The target is a transcription elongation factor from Candidatus Marsarchaeota, possibly a single domain of it.

Target sequence: MGWIIGMGGRRRKRKIVLKTKRTPPKVFRCPICEGFPLRLDVEKDGAVTAKCAYCGLTKSFSVAAGSEPIDAYYALLSMLGGENLG

Starting nanobody binder, numbered sequentially along the chain: QVQLQESGGGLVQAGGSLRLSCAVSGSISNPPLMGWYRQAPGKQREFVASIFRIGFPLYRDSVKGRFTISRDNAKNTVYLQMNSLKPEDTAVYYCNAAVYSGSDLDYRYDYWGQGTQVTVSS

The predicted pose of the binder on its target:
Amino acid sequence: MGWIIGMGGRRRKRKIVLKTKRTPPKVFRCPICEGFPLRLDVEKDGAVTAKCAYCGLTKSFSVAAGSEPIDAYYALLSMLGGENLG
Amino acid sequence: QVQLQESGGGLVQAGGSLRLSCAVSGSISNPPLMGWYRQAPGKQREFVASIFRIGFPLYRDSVKGRFTISRDNAKNTVYLQMNSLKPEDTAVYYCNAAVYSGSDLDYRYDYWGQGTQVTVSS
Repeated sequence: MGWIIGMGGRRRKRKIVLKTKRTPPKVFRCPICEGFPLRLDVEKDGAVTAKCAYCGLTKSFSVAAGSEPIDAYYALLSMLGGENLG
Repeated sequence: QVQLQESGGGLVQAGGSLRLSCAVSGSISNPPLMGWYRQAPGKQREFVASIFRIGFPLYRDSVKGRFTISRDNAKNTVYLQMNSLKPEDTAVYYCNAAVYSGSDLDYRYDYWGQGTQVTVSS
């Protein structure tokens, strides 16, 4: 398992760090269906679109500007799994 | 049709530990989210902890570092290990399981257990 579009081991894979300013979307495991991938597109202003290609979970929300994809993932999980808002 | 059965409550001295368990049976299996809420007399029910089927525990701030949530998906069971218990942890503890539905999975529906009493004496 090298660079992961879908998994992770690491001996044959190198993450290529490009000189560009573009950061690719991060993909995560969907907390609802366990399917892969759940895409998190995090904009510079903090707008987030989360979408699971497998079950269709779709959420749009905001996080602090400049947040990393993992921080947005935690925010999604907190929103879904934290105190029930009604 | 869906039953959540709590166990493990009781009376314990401050500083002590208890382990709660909750088994889910009936028409749902392996819910995407399970958790614990609690209610003390005269107060509203409050969130304690939750955990997704994939893991990833969440905690109320006042219990972080003292309580640990876990689940055994094969047994449809969620656990709450409560350490360093304080009198303010005294409450009825309710097991929760949540499912999601709708075209974008917009709707959360919650199932509740009957509750188990935890009493922490000084």

Nothing here was tested at the bench: all structures and effects on binding are a model's predictions.

What does L58I, in the binder's CDR2, do to the starting design?

Prediction: Affinity rises, and this becomes the best design so far. L58 rests against S78 and G81 of the target's helix, whereas I58 keeps only G81. Isoleucine is just as hydrophobic but branches closer to the backbone, which may suit this surface. The contacts alone do not explain the gain.

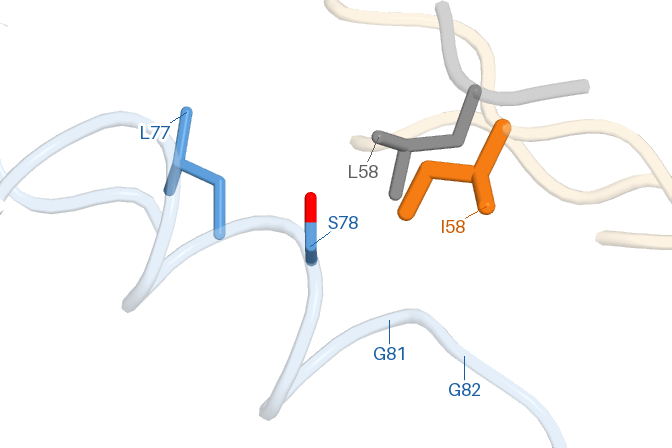
L58I beside target L77, S78, G81 and G82, with the old side chain gray, the new one orange and target residues blue. Throughout, dashed lines are the polar contacts of just the one model drawn; some don't hold up in repeat predictions, and the text doesn't count them.

With I58 carried forward, what happens with I54T, also in CDR2?

Prediction: The change is expected to reduce affinity sharply and is not kept. I54 lies against the target's R29, P31 and E34, but with threonine the model cannot place the binder reliably. A smaller, more polar side chain probably covers this loop less well.

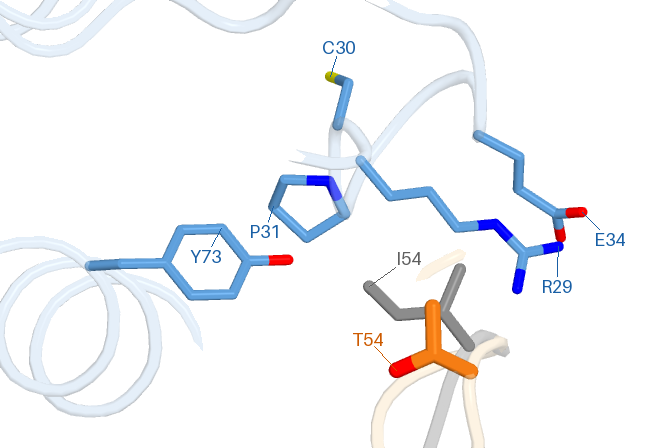
I54T laid onto the earlier design's pose, with target R29, C30, P31, E34 and Y73.

How does the binder respond to I58W?

Prediction: This design is far inferior by the score, so I58 stays. Tryptophan leaves the target's G81 for Y74, L77 and S78, and binder F56 reaches target Y73. Meanwhile, binder R108 and D110 lose hydrogen bonds to the target's G82 backbone and N84, respectively. The large ring may gain its contacts by shifting the binder at the expense of others.

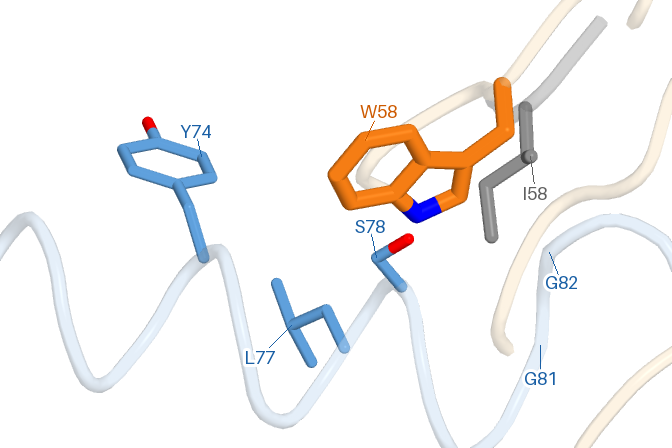
I58W with target Y74, L77, S78, G81 and G82.

What if I54T is combined with I58K?

Prediction: Modelled affinity falls steeply, and both changes are dropped. T54 retains the target's E34 but loses R29 and P31, while K58 gives up G81 and only grazes S78. Both swap hydrophobic side chains for polar ones. Since I54T does badly alone, the lysine's share of the loss is unknown.

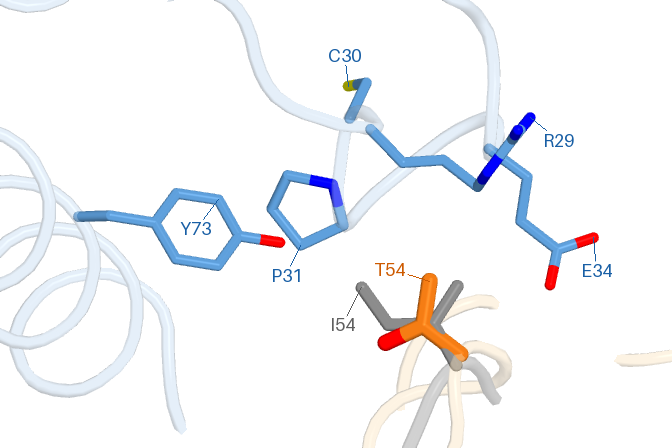
I54T with target R29, C30, P31, E34 and Y73.

What comes of F52L, in CDR2?

Prediction: Computed affinity falls a long way, and F52 is retained. Its ring bridges the target's loop at P31 and helix at L77, L80 and G81, while leucine reaches only L77. Binder I54 and I58 pick up helix contacts, but R53 loses its salt bridge to target E34, and F47 and D104 also lose contacts. The broad ring seems to brace the wider interface.

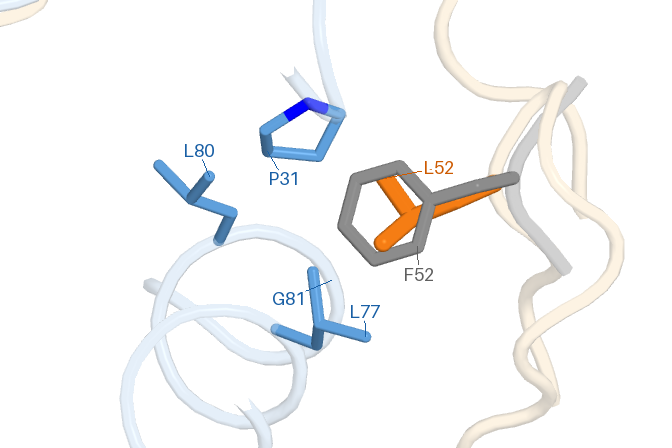
F52L with target P31, L77, L80 and G81.

Moving to CDR3, how does L105F fare?

Prediction: It is inferior by the score and is set aside. Phenylalanine touches the same target residues as leucine: I32, C55 and L57. In the binder's framework, Y37 loses its hydrogen bond to the target's N84 backbone. The ring finds no new partner, and its bulk may nudge the binder out of position.

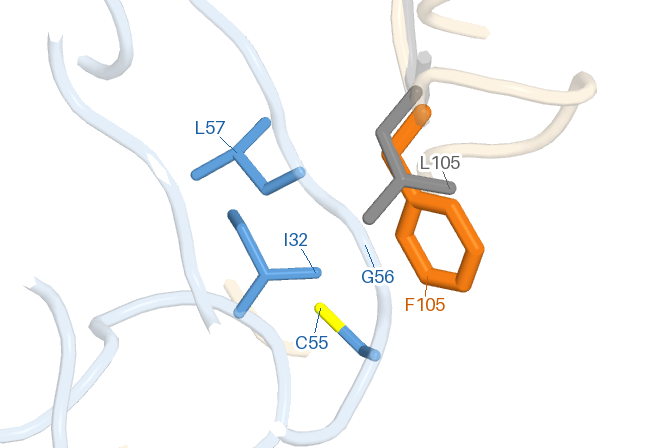
L105F with target I32, C55, G56 and L57.

What is the effect of R53Y, in CDR2?

Prediction: The change is expected to reduce affinity, so R53 remains. Arginine forms a salt bridge with the target's E34 and a hydrogen bond to the backbone of I32. Tyrosine still leans on E34 but makes neither bond, suggesting that a positive charge and hydrogen-bond donors matter more here than bulk.

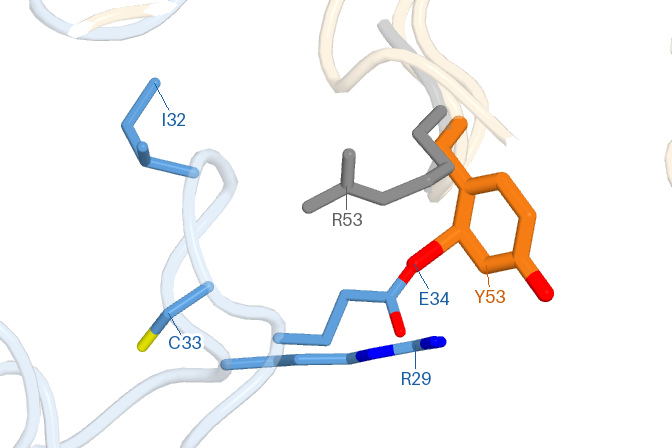
R53Y with target R29, I32, C33 and E34.

How does F56R, in the same loop, compare?

Prediction: It is much inferior by the score and is not adopted. Both side chains lie against Y74 and L77 on the target's helix, but arginine brings a charge to a hydrophobic patch that probably prefers the ring. Binder Y37 also loses its hydrogen bond to target N84, and binder I58 and D104 stop packing against target G81 and T58, respectively.

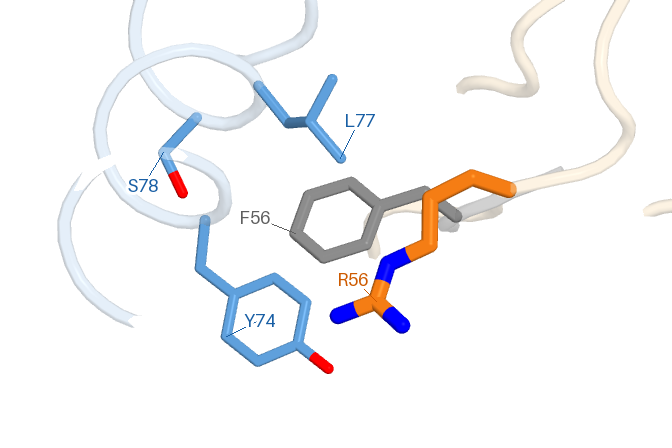
F56R with target Y74, L77 and S78.

What happens when L33F in CDR1 accompanies L105W in CDR3?

Prediction: Modelled affinity falls sharply, and both leucines stay. L33 sits against the target's G81, and L105 against I32, C55 and L57. With the larger rings, no dependable binding arrangement emerges. Crowding is plausible, though this design cannot show which site is responsible.

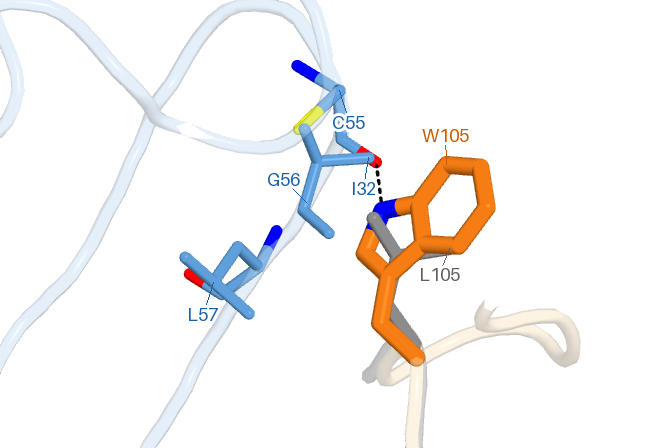
L105W with target I32, C55, G56 and L57.

What about P32S in CDR1 together with F52L?

Prediction: The pair is expected to reduce affinity greatly and is discarded. Binder P32 touches target I32, next to the loop and helix residues spanned by F52. After the changes, the binder's placement is too uncertain to read contacts. Serine may loosen CDR1, but F52L already causes a large predicted loss alone.

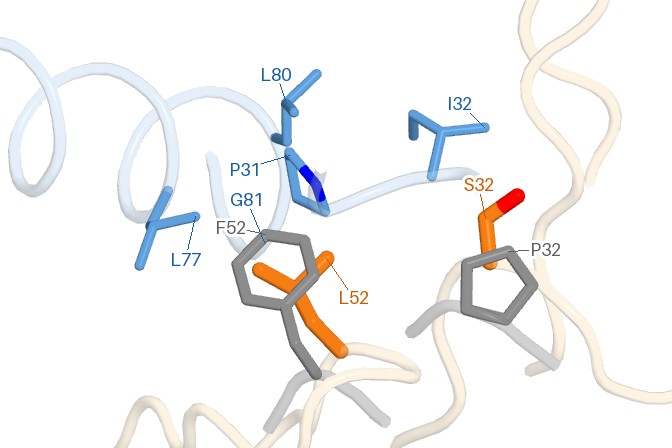
F52L and P32S with target P31, I32, L77, L80 and G81.

What does L33H do on its own?

Prediction: Computed affinity falls heavily, so L33 is kept. Leucine meets the target's helix at G81, while the histidine design has no trustworthy pose. Glycine lacks a side chain and allows a very close approach, which may leave little tolerance for a rigid, polar ring.

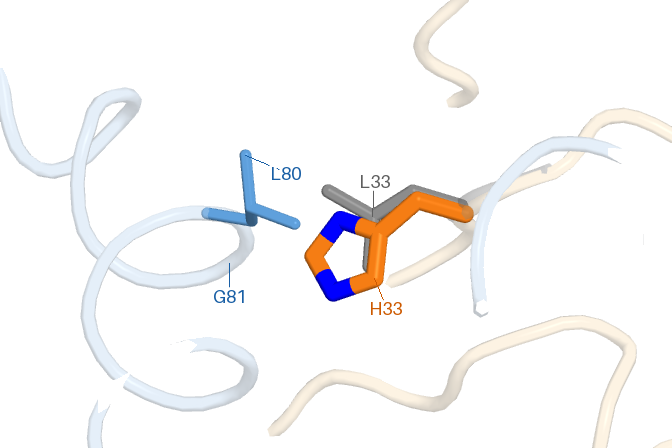
L33H with target L80 and G81.

How does Y107K, in CDR3, affect the design?

Prediction: Modelled affinity is about level, and the best design so far keeps Y107. Neither tyrosine nor lysine makes lasting contact with the target, which probably explains why such different chemistry is tolerated. Binder L105 loses its contact with target I32 at no evident cost.

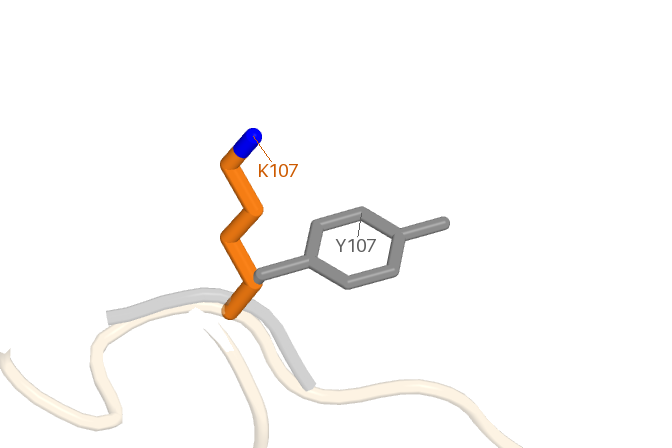
Y107K, with no target residue close enough to be drawn.

What follows from L105Y?

Prediction: The design is inferior by the score, and leucine stays. Tyrosine meets the same target residues, I32, C55 and L57, and its hydroxyl finds no hydrogen bond with the target. As with phenylalanine, extra aromatic bulk appears to be a poor fit, although the unchanged partners do not reveal why.

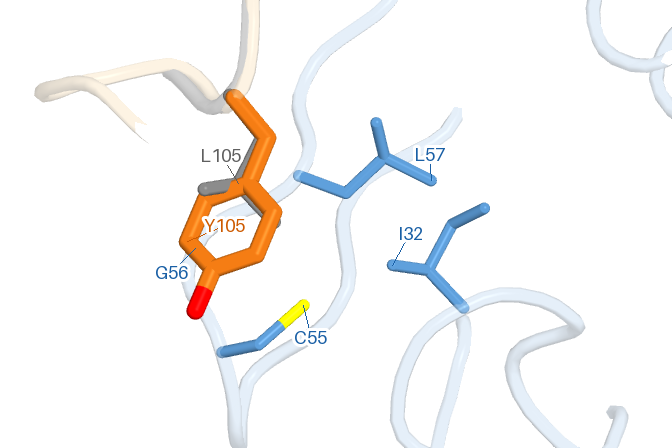
L105Y with target I32, C55, G56 and L57.

Back in CDR2, what does I54W do?

Prediction: It is expected to enhance affinity, and W54 joins I58 in the best design so far. Tryptophan gives up the target's R29, keeps P31 and E34, reaches L77 and hydrogen bonds to the P31 backbone. A broad ring with an NH donor seems well suited to spanning loop and helix, unlike the small threonine.

Binder I58 moves from target G81 to L77, and binder Y100 now packs against target L80. Binder Y37 and R108 lose hydrogen bonds to the target's N84 and G82 backbones, so these bonds are evidently not essential.

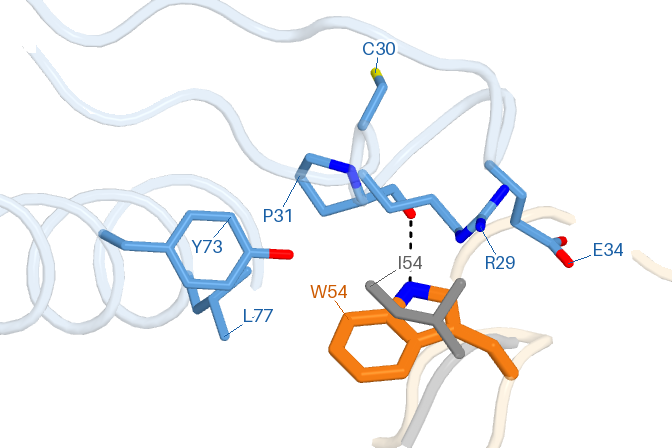
I54W with target R29, C30, P31, E34, Y73 and L77.

On this background, how do Y100W and Y107G in CDR3 fare together?

Prediction: Affinity falls, and neither is carried forward. W100 keeps the target's I32 but loses tyrosine's packing and backbone hydrogen bond with L80. Position 107 still makes no regular contact. The loop also shifts: binder D104 releases target T58, binder S103 meets target G56, and binder L105 trades target C55 for K59 and L80. Either the larger ring or glycine's flexibility could be responsible.

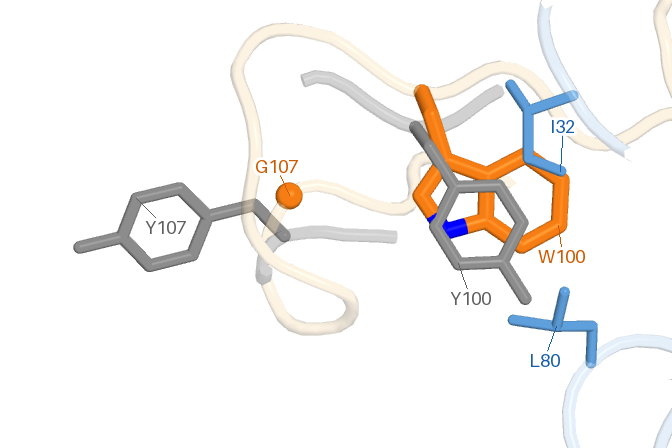
Y100W and Y107G with target I32 and L80.

What results from another CDR3 pair, L105P and D110N?

Prediction: This design is superior by the score, and both changes enter the best design so far. P105 leaves the target's I32, keeps C55 and L57, and adds G56. D110 had no persistent contact at this stage, and N110 just brushes target L85. Proline may stiffen the loop against the target's strand, while asparagine removes a negative charge near the region of target E83. Neither change can be credited separately.

Binder Y37 gains a hydrogen bond to the target's E83 backbone, and binder S50 and I58 pack against target G81. In exchange, binder F47 loses target E83, and binder Y100 loses its hold on target L80.

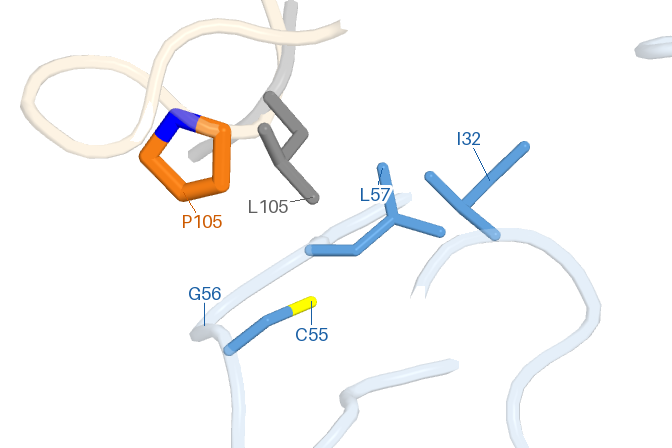
L105P with target I32, C55, G56 and L57.

With P105 and N110 in place, what does L33F do alone?

Prediction: Computed affinity falls markedly, and L33 remains. Phenylalanine adds the target's L80 to the existing G81 contact, but binder F47 and S50 stop packing against G81, and binder P32 loses target I32. The ring may prop the surfaces apart. Together with L33H, this suggests a site that fits leucine better than a flat ring.

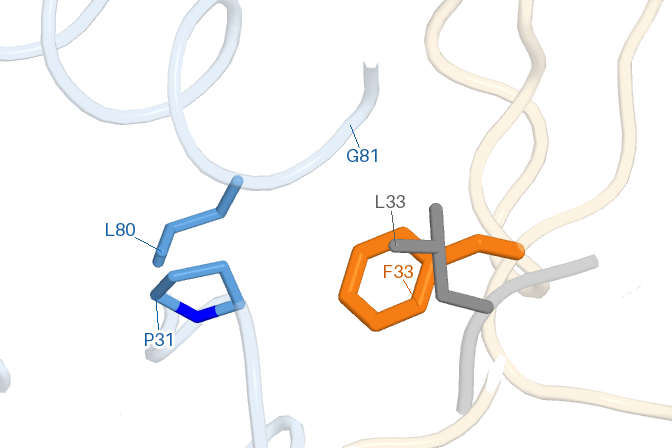
L33F with target P31, L80 and G81.

What happens with R108A and N110F, both in CDR3?

Prediction: They are expected to reduce affinity severely, and neither is kept. R108 hydrogen bonds to the target's L80 backbone and forms a salt bridge with E83, while N110 only skims L85. The changed binder finds no convincing placement. Alanine cannot replace arginine's bonds, a likely cost, but the bulky F110 may also contribute.

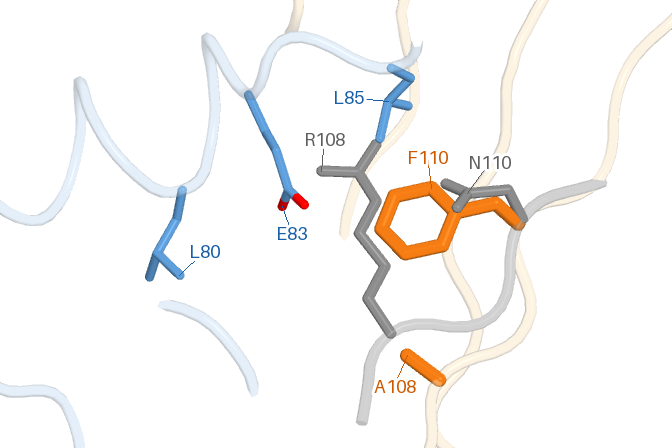
N110F and R108A laid onto the earlier design's pose, with target L80, E83 and L85.

The best design overall carries I54W, L58I, L105P and D110N. It is far superior to the starting design by the score, and its interface is predicted with confidence.

Final sequence: QVQLQESGGGLVQAGGSLRLSCAVSGSISNPPLMGWYRQAPGKQREFVASIFRWGFPIYRDSVKGRFTISRDNAKNTVYLQMNSLKPEDTAVYYCNAAVYSGSDPDYRYNYWGQGTQVTVSS

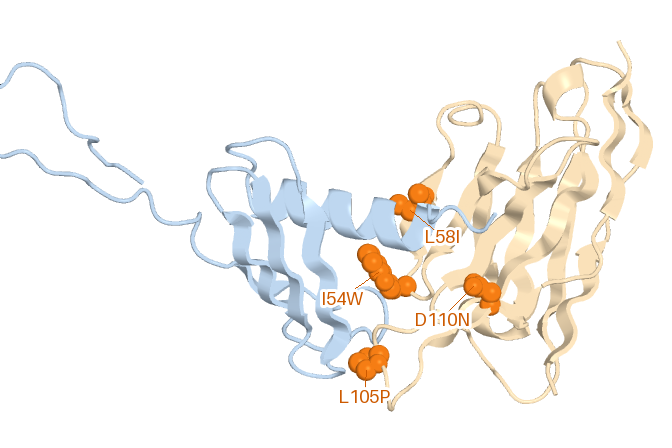
The whole final complex, with the target pale blue, the binder pale orange and side chains that differ from the start as orange spheres.

The predictions favor a binder that spans the target's P31 to E34 loop and the helix around L77 with aromatic side chains. Binder F52 and W54 bridge the two, with W54 also bonding to the target's backbone, and F56 covers target Y74 and L77. Near target G81, they favor aliphatic residues, L33 and I58, alongside the close packing of binder F47 and the backbone hydrogen bond from S50.

At the edges, binder R53 and R108 pair with target E34 and E83 and also bond to the backbone, though only R53 was changed in isolation. Compact P105, favored together with N110, lies on target C55 to L57, and binder D106 bonds to the backbone of target T58. Binder P32 and Y100 flank target I32, while framework Y37 and W112 meet target L85. Position 107 tolerates lysine.

The predictions argue against aromatic rings at binder positions 33 and 105, tryptophan at 58, leucine at 52, threonine at 54, arginine at 56 and loss of the arginine at 53. Added bulk is favored at 54, where it links loop and helix, but elsewhere it tends to add nothing or to displace existing contacts.